User: The target is a dehydratase from Xanthomonadaceae, and the binder is a nanobody.

Target sequence: MRLMEFSIPKTHPCFPGHFPGFAVVPGVLVLAQVLHALQGREGRLTGICLPQVKFLRSLLPEQQARIELEGAMPRWRFRVCCADTLLVSGEIVAGSGA

Starting nanobody: QWQLVESGGGLVQAGGSLRLSCTASGRTVSGATMGWYRQTAGNEREWVAYIIVYDATGYADSVKGRFTISRDNAKNTVYLQMNSLKPEDTAVYYCAAQNGYLPGLFPEEDIESWGQGTPVTVSS

Predicted structure:
Amino acid sequence: MRLMEFSIPKTHPCFPGHFPGFAVVPGVLVLAQVLHALQGREGRLTGICLPQVKFLRSLLPEQQARIELEGAMPRWRFRVCCADTLLVSGEIVAGSGA
Amino acid sequence: QWQLVESGGGLVQAGGSLRLSCTASGRTVSGATMGWYRQTAGNEREWVAYIIVYDATGYADSVKGRFTISRDNAKNTVYLQMNSLKPEDTAVYYCAAQNGYLPGLFPEEDIESWGQGTPVTVSS
Repeated sequence: MRLMEFSIPKTHPCFPGHFPGFAVVPGVLVLAQVLHALQGREGRLTGICLPQVKFLRSLLPEQQARIELEGAMPRWRFRVCCADTLLVSGEIVAGSGA
Repeated sequence: QWQLVESGGGLVQAGGSLRLSCTASGRTVSGATMGWYRQTAGNEREWVAYIIVYDATGYADSVKGRFTISRDNAKNTVYLQMNSLKPEDTAVYYCAAQNGYLPGLFPEEDIESWGQGTPVTVSS
């Protein structure tokens, strides 16, 4: 079993300019990575709702993040971690598989 | 460089329904995080709903089950369907476009653009 890992380079278009000072990865981009990882395992999903999302710490450019997913259709829990530090956690509910 | 125009607000009795629209120009709504905020008199703006990639949605606890956010990419428009309205829903409603986070950890500071607001009054 393999966890999804990702990092966002400091040159990513989500940051103002190419080399911002202390930019942080937008939370919506972190969620996009989680949803992409989930659909990689489950196939395309529709009716996706995020009933609970907690952003505890920011992800910085170049930091390696790890996505942990638990559950099965229609409900999953996720965690996004950097090393031993929890950054984001929450729940995902889907209406149906595509 | 979003230009956002809200419409559909007005006066409605408790228990009634309204559908707010937010038409965007300058960028497409299909590739963006879009949401609705509202502001009651004497209070800070509060988040209401968002729609993000894969049409994933989220709602504030106070509106769950009553409000539905959706979008029509062909019209470059985001909607907020508000049902079972309560006097507490009285507010100015703002459409928002952002690259940043959902309300809470990354509040209004991540929003790139706001609409002008559309007032909603729910009478008891």

Advisor: The structures and the binding outcomes here are all computed predictions, and none has been measured by experiment.

User: Numbering each chain sequentially, what does N99S in the binder's CDR3 do?

Advisor: It ranks worse than the start, which remains the parent. N99 only grazes target P26, yet with the shorter serine the model cannot place the binder reliably. So light a contact does not explain the loss.

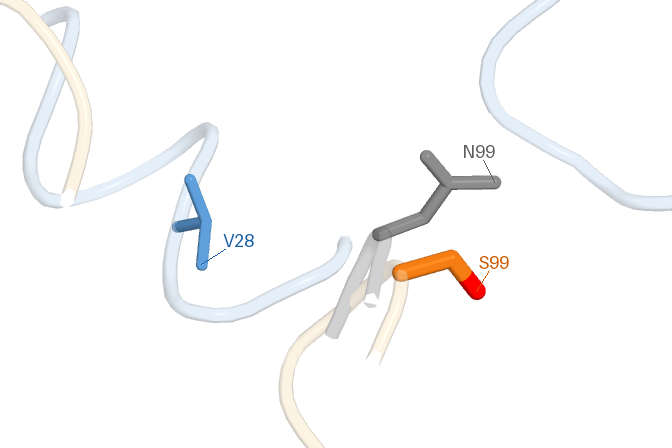
N99S beside target V28, with the old side chain gray, the new one orange and the target blue. Only one of the repeated predictions is pictured each time, with dashes for its possible hydrogen bonds; the description keeps to bonds found in a majority of the models.

User: What about V53Y in CDR2?

Advisor: The variant is expected to be a weaker binder. The binder's V53 rests against A32 in a target helix, while the tyrosine version has no dependable pose. A large ring may not fit so close to the helix.

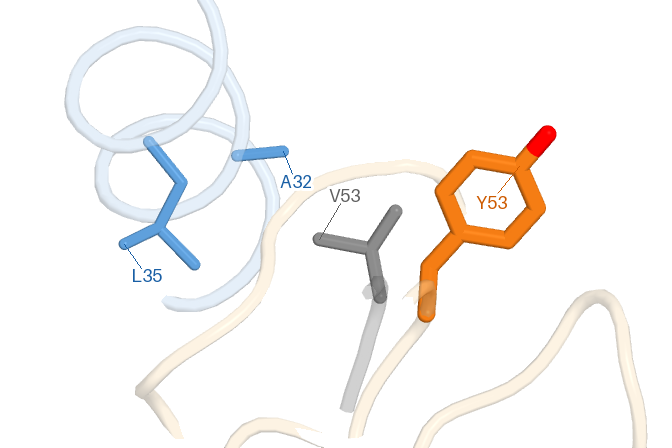
V53Y overlaid on the parent's pose, with target A32 and L35.

User: And Y54F, next door?

Advisor: By the model, it is less likely to bind. Y54 lies against target L35, H36 and Q39 and hydrogen-bonds to H36. Phenylalanine keeps the ring but lacks the hydroxyl, and the placement becomes uncertain, suggesting that the polar tip matters.

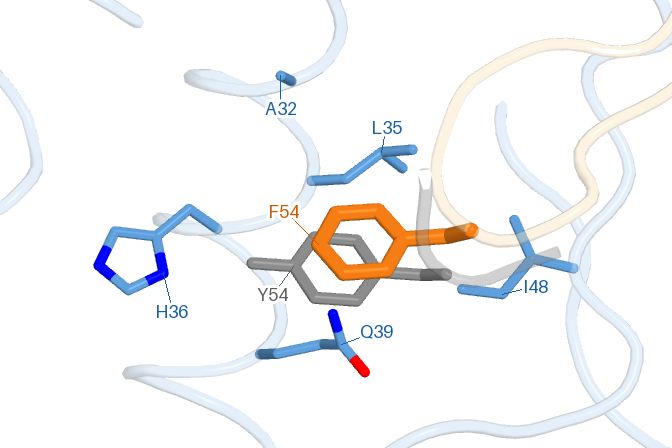
Y54F with target L35, H36 and Q39.

User: How does L105Y in CDR3 fare?

Advisor: It ranks worse. L105 makes a hydrophobic contact with F55 on a target strand, and no clear binding mode emerges with tyrosine. That surface may suit leucine better than a bulkier, more polar ring.

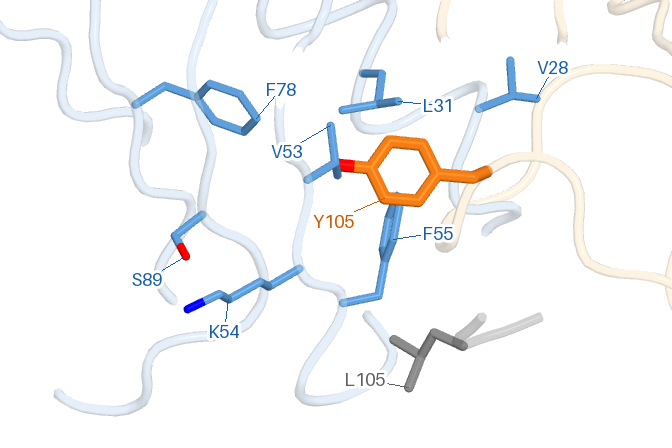
L105Y overlaid on the parent's pose, near target L31, V53 and F55.

User: What happens with Y101R, also in CDR3?

Advisor: This step ranks better, and the variant becomes the parent. Y101 brushes target V28, whereas R101 lightly touches C14, P16 and P26 in the target's loops. Arginine's long, flexible chain may reach that surface more easily, though no salt bridge appears to explain the gain.

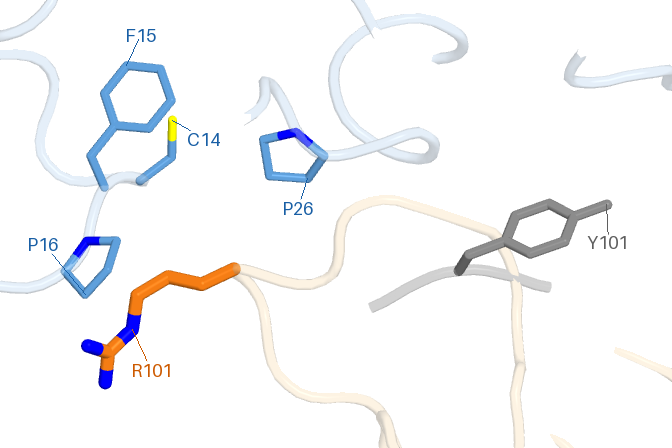
Y101R with target C14, P16 and P26, the old binder overlaid on the new pose.

User: With R101 in place, what does G58R in CDR2 do?

Advisor: The model makes it far less likely to bind. G58 just touches target L50, and the arginine variant cannot be placed with confidence. There may be little room for a large charged group beside binder T57, whose backbone pairs with the target's.

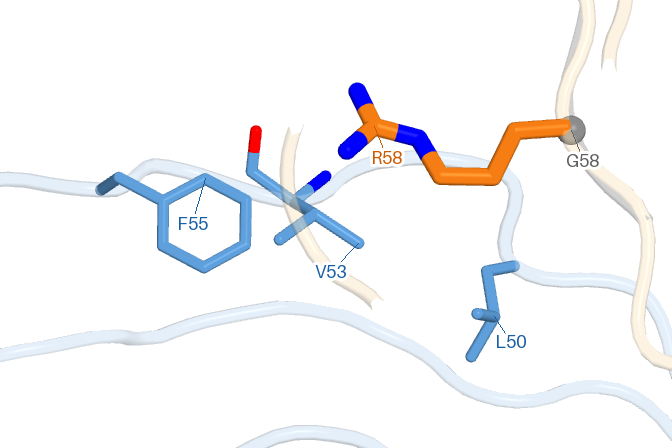
G58R overlaid on the parent's pose, with target L50, V53 and F55.

User: What about leucine in CDR2, Y54L?

Advisor: It ranks far worse. In this parent Y54 leans on target L35, and leucine leaves the pose unresolved. Together with the phenylalanine result, this suggests that hydrophobicity alone is not enough here.

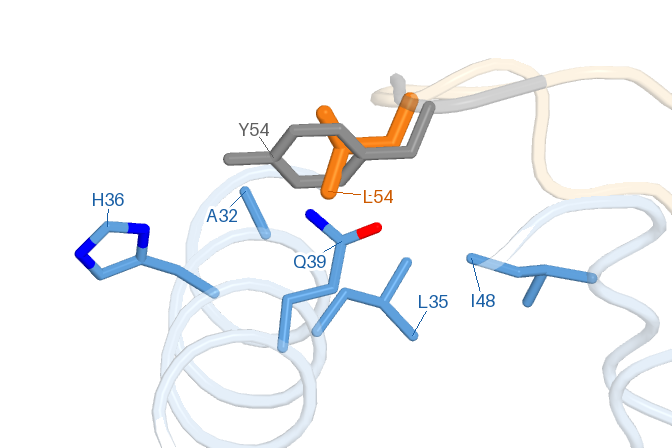
Y54L with target A32, L35 and H36.

User: And A56T in the same loop?

Advisor: A much weaker binder is expected. A56 sets its methyl group against target I48, while threonine yields no trustworthy complex. Its branched side chain may crowd a close approach.

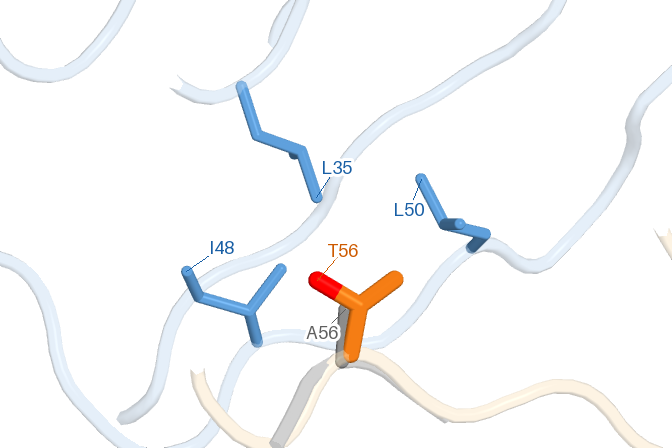
A56T overlaid on the parent's pose, with target L35, I48 and L50.

User: Back in CDR3, how does R101Q compare?

Advisor: It ranks far worse, so R101 stays. Arginine's light contacts with target C14, P16 and P26 give way to an uncertain pose. Glutamine is shorter and neutral, so reach or charge could matter, but these contacts cannot tell us which.

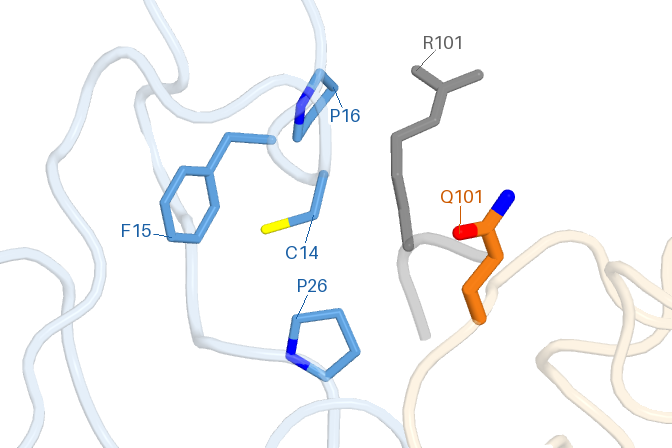
R101Q overlaid on the parent's pose, with target C14, P16 and P26.

User: What does the neighboring edit G100P do?

Advisor: It is more likely to bind, by the model, and is carried forward with R101. Glycine and proline both skim target P26, while over in CDR2, A56 gains a contact with target L50. Proline restricts the backbone, so it may hold CDR3 in a shape that helps the binder settle.

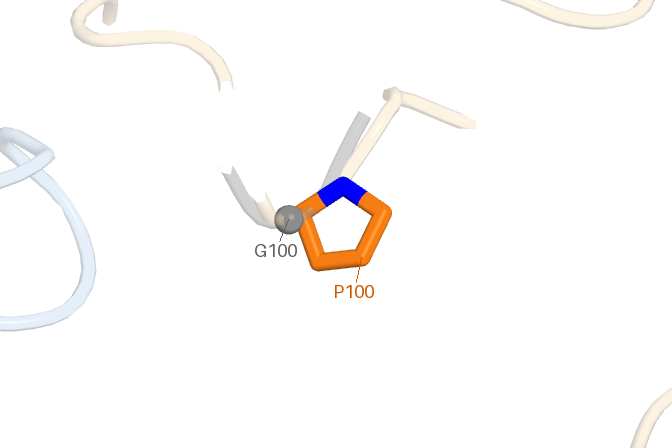
G100P, with no target residue close enough to be drawn.

User: And P103T, further along CDR3?

Advisor: That step ranks far worse. P103 sits against target V24 and forms a backbone-to-backbone hydrogen bond with target G27. Threonine keeps the V24 contact but loses the bond, and binder framework residue K64 loses its hydrogen bond to the backbone of target P51. Proline's rigidity may help align the loop.

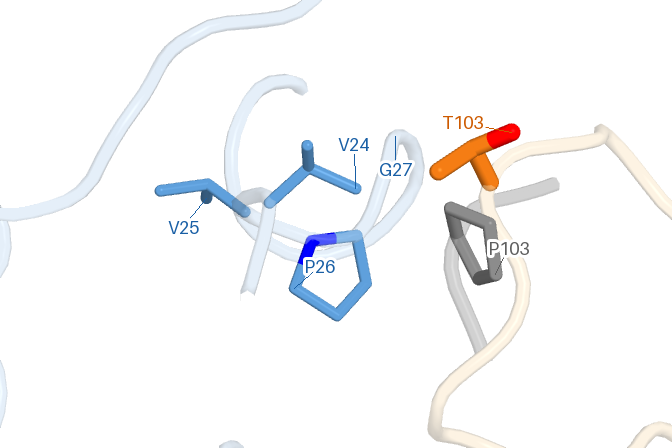
P103T with target V24, P26 and G27.

User: What comes of T57W in CDR2?

Advisor: It is expected to be a far weaker binder. T57 pairs its backbone with those of target I48 and L50, and also hydrogen-bonds through its side chain to the I48 backbone. With tryptophan the model finds no convincing arrangement, perhaps because the hydroxyl is gone and the bulky ring disturbs the pairing.

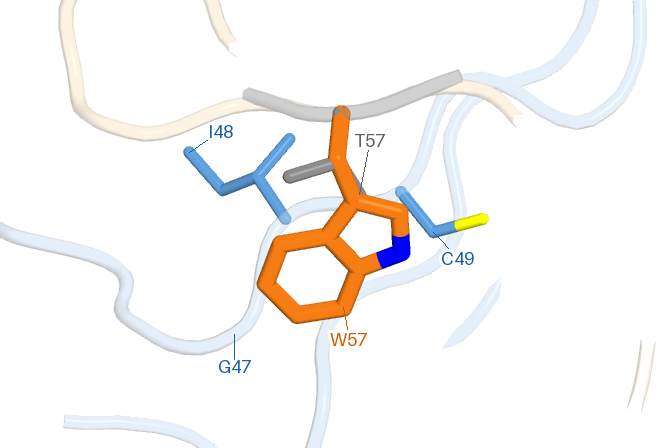
T57W with target G47, I48 and C49.

User: How about I52R, also in CDR2?

Advisor: Binding is far less likely, by the model. I52 packs against L31 on a target helix, and the arginine variant has no reliable placement. Burying a charge against that nonpolar side chain is probably costly.

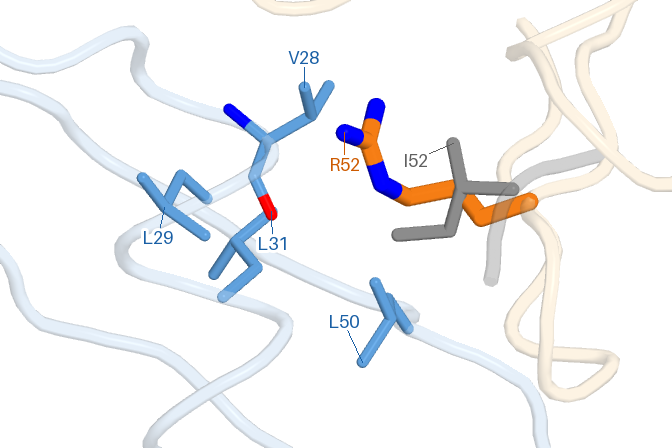
I52R overlaid on the parent's pose, with target V28, L31 and L50.

User: And arginine further along, Y54R?

Advisor: It ranks far worse. The parent's Y54 lies across target L35 and H36, and the pose becomes doubtful without it. Arginine can donate hydrogen bonds, but seems a poor substitute for an aromatic ring on this helix.

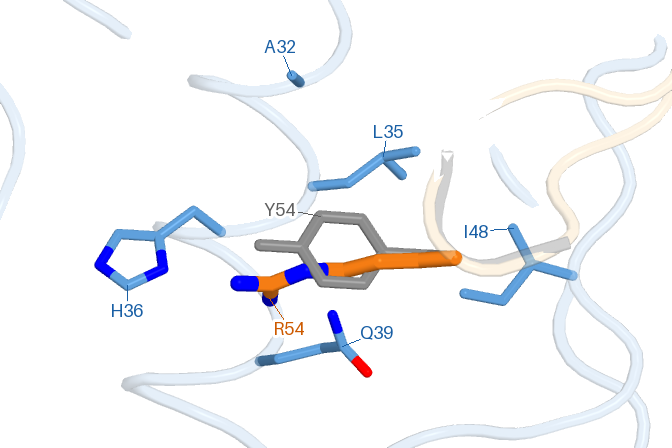
Y54R overlaid on the parent's pose, with target L35, H36 and Q39.

User: What does I52M do?

Advisor: The prediction is a much weaker binder. Methionine gives up isoleucine's packing against target L31 and only grazes target A32, while binder K64 loses its bond to the backbone of target P51. Since methionine is also nonpolar, isoleucine's compact, branched shape probably matters.

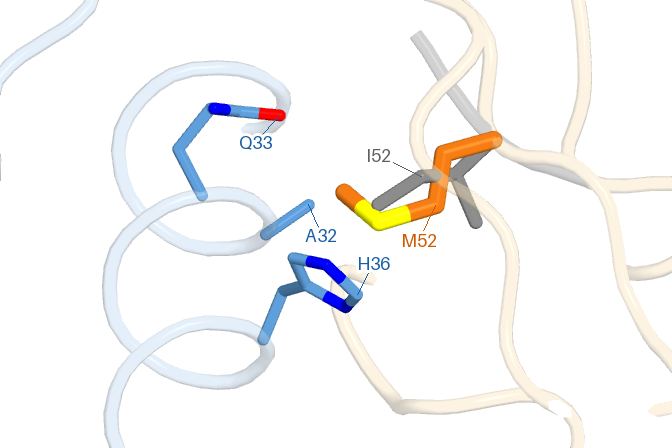
I52M with target A32, Q33 and H36, the old binder overlaid on the new pose.

User: In CDR3, what about L102A?

Advisor: It ranks better and joins P100 and R101 in the parent. L102 packs against target L31 and F55 in the starting design, but by this step it merely brushes target P26. Alanine lightly touches target P26 and G27. Elsewhere, binder Y54 gains packing against target A32 and binder P103 loses it against target V24. Trimming an underused side chain may let the binder sit differently.

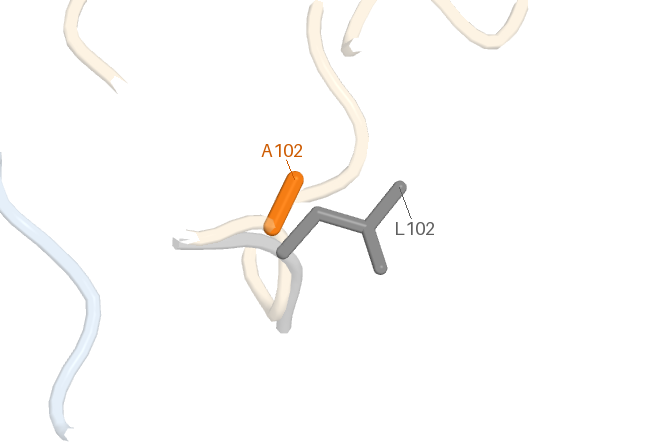
L102A, with no target residue near enough to be shown.

User: How does Y54S in CDR2 fare on this parent?

Advisor: By the model, it is much less likely to bind. Y54 now covers target A32, L35 and H36, and serine gives no well-defined complex. A hydroxyl without the ring presumably cannot span that surface.

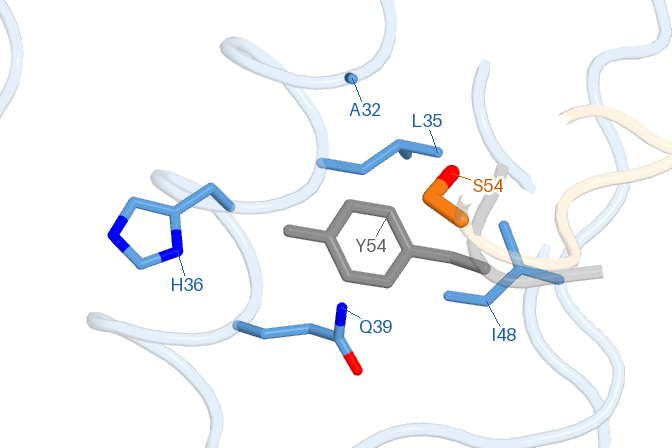
Y54S with target A32, L35 and H36.

User: And serine in CDR3, P103S?

Advisor: It ranks worse. Serine keeps proline's backbone hydrogen bond with target G27, but binder Y54 no longer packs against target A32. The bond alone therefore seems insufficient, and proline may also help by shaping the loop.

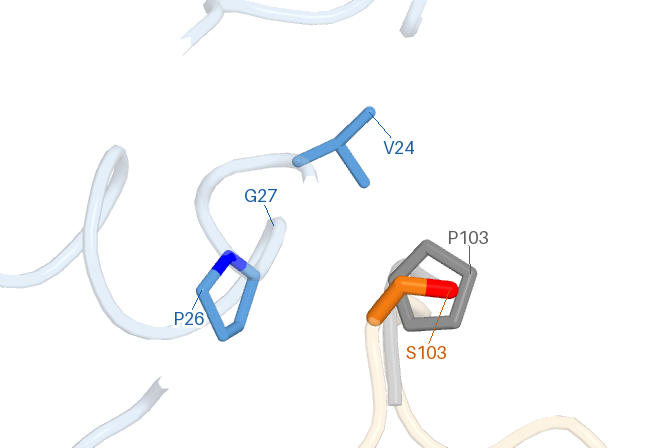
P103S with target V24, P26 and G27.

User: What does A56V in CDR2 do?

Advisor: A far weaker binder is expected. Valine keeps alanine's contacts with target I48 and L50 and adds target L35. However, binder I52 loses its packing against target L31, and the side chain of binder T57 loses its bond to the target I48 backbone. As with threonine, the extra bulk may push neighboring residues out of place.

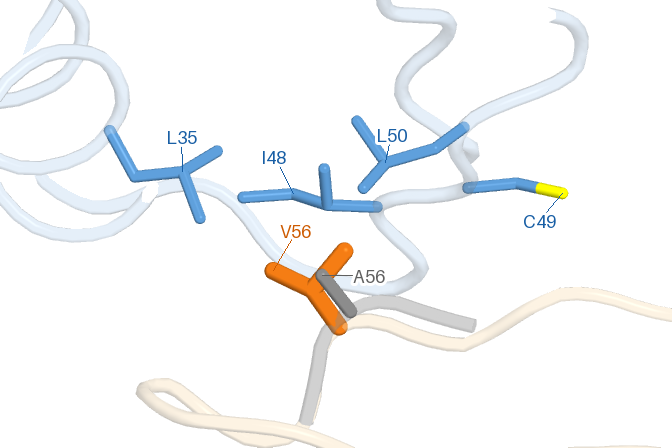
A56V with target L35, I48 and L50.

User: Which design is best overall?

Advisor: G100P/Y101R/L102A, which ranks far better than the start and has a confidently predicted interface.

Its sequence: QWQLVESGGGLVQAGGSLRLSCTASGRTVSGATMGWYRQTAGNEREWVAYIIVYDATGYADSVKGRFTISRDNAKNTVYLQMNSLKPEDTAVYYCAAQNPRAPGLFPEEDIESWGQGTPVTVSS

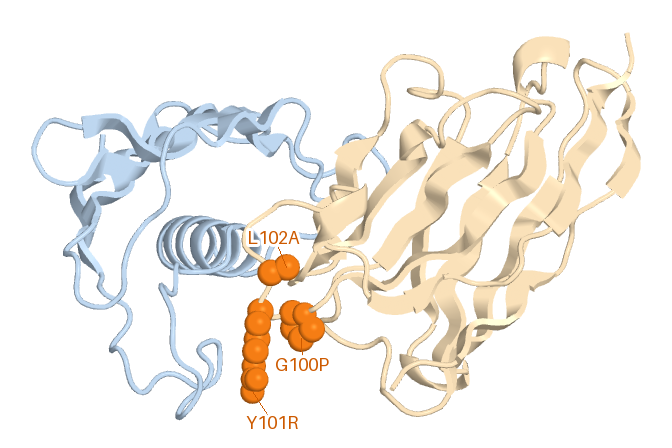
The final complex, with the target pale blue, the binder pale orange and the G100P/Y101R/L102A side chains as orange spheres.

User: What does this target want from a binder?

Advisor: The predictions favor a closely fitted CDR2. Against the target's helical surface, that means compact, branched hydrophobic residues, with binder I52 on target L31 and binder V53 on target A32. It also means a tyrosine at binder position 54, across target A32, L35 and H36, where both ring and hydroxyl appear to matter. Along the target's I48 to L50 loop, the model favors a small binder A56, a hydrogen-bonding T57 and glycine over arginine at 58, with binder Y59 resting on target C49.

In CDR3, the predictions favor N99, proline at 100, arginine at 101 against target C14, and a small alanine at 102. Binder P103 bonds through its backbone to target G27, and binder L105 covers the hydrophobic patch of target L31, V53 and F55.

They argue against extra bulk at binder positions 53, 56, 57, 58 and 105, long or charged side chains at 52, and replacing Y54 or P103.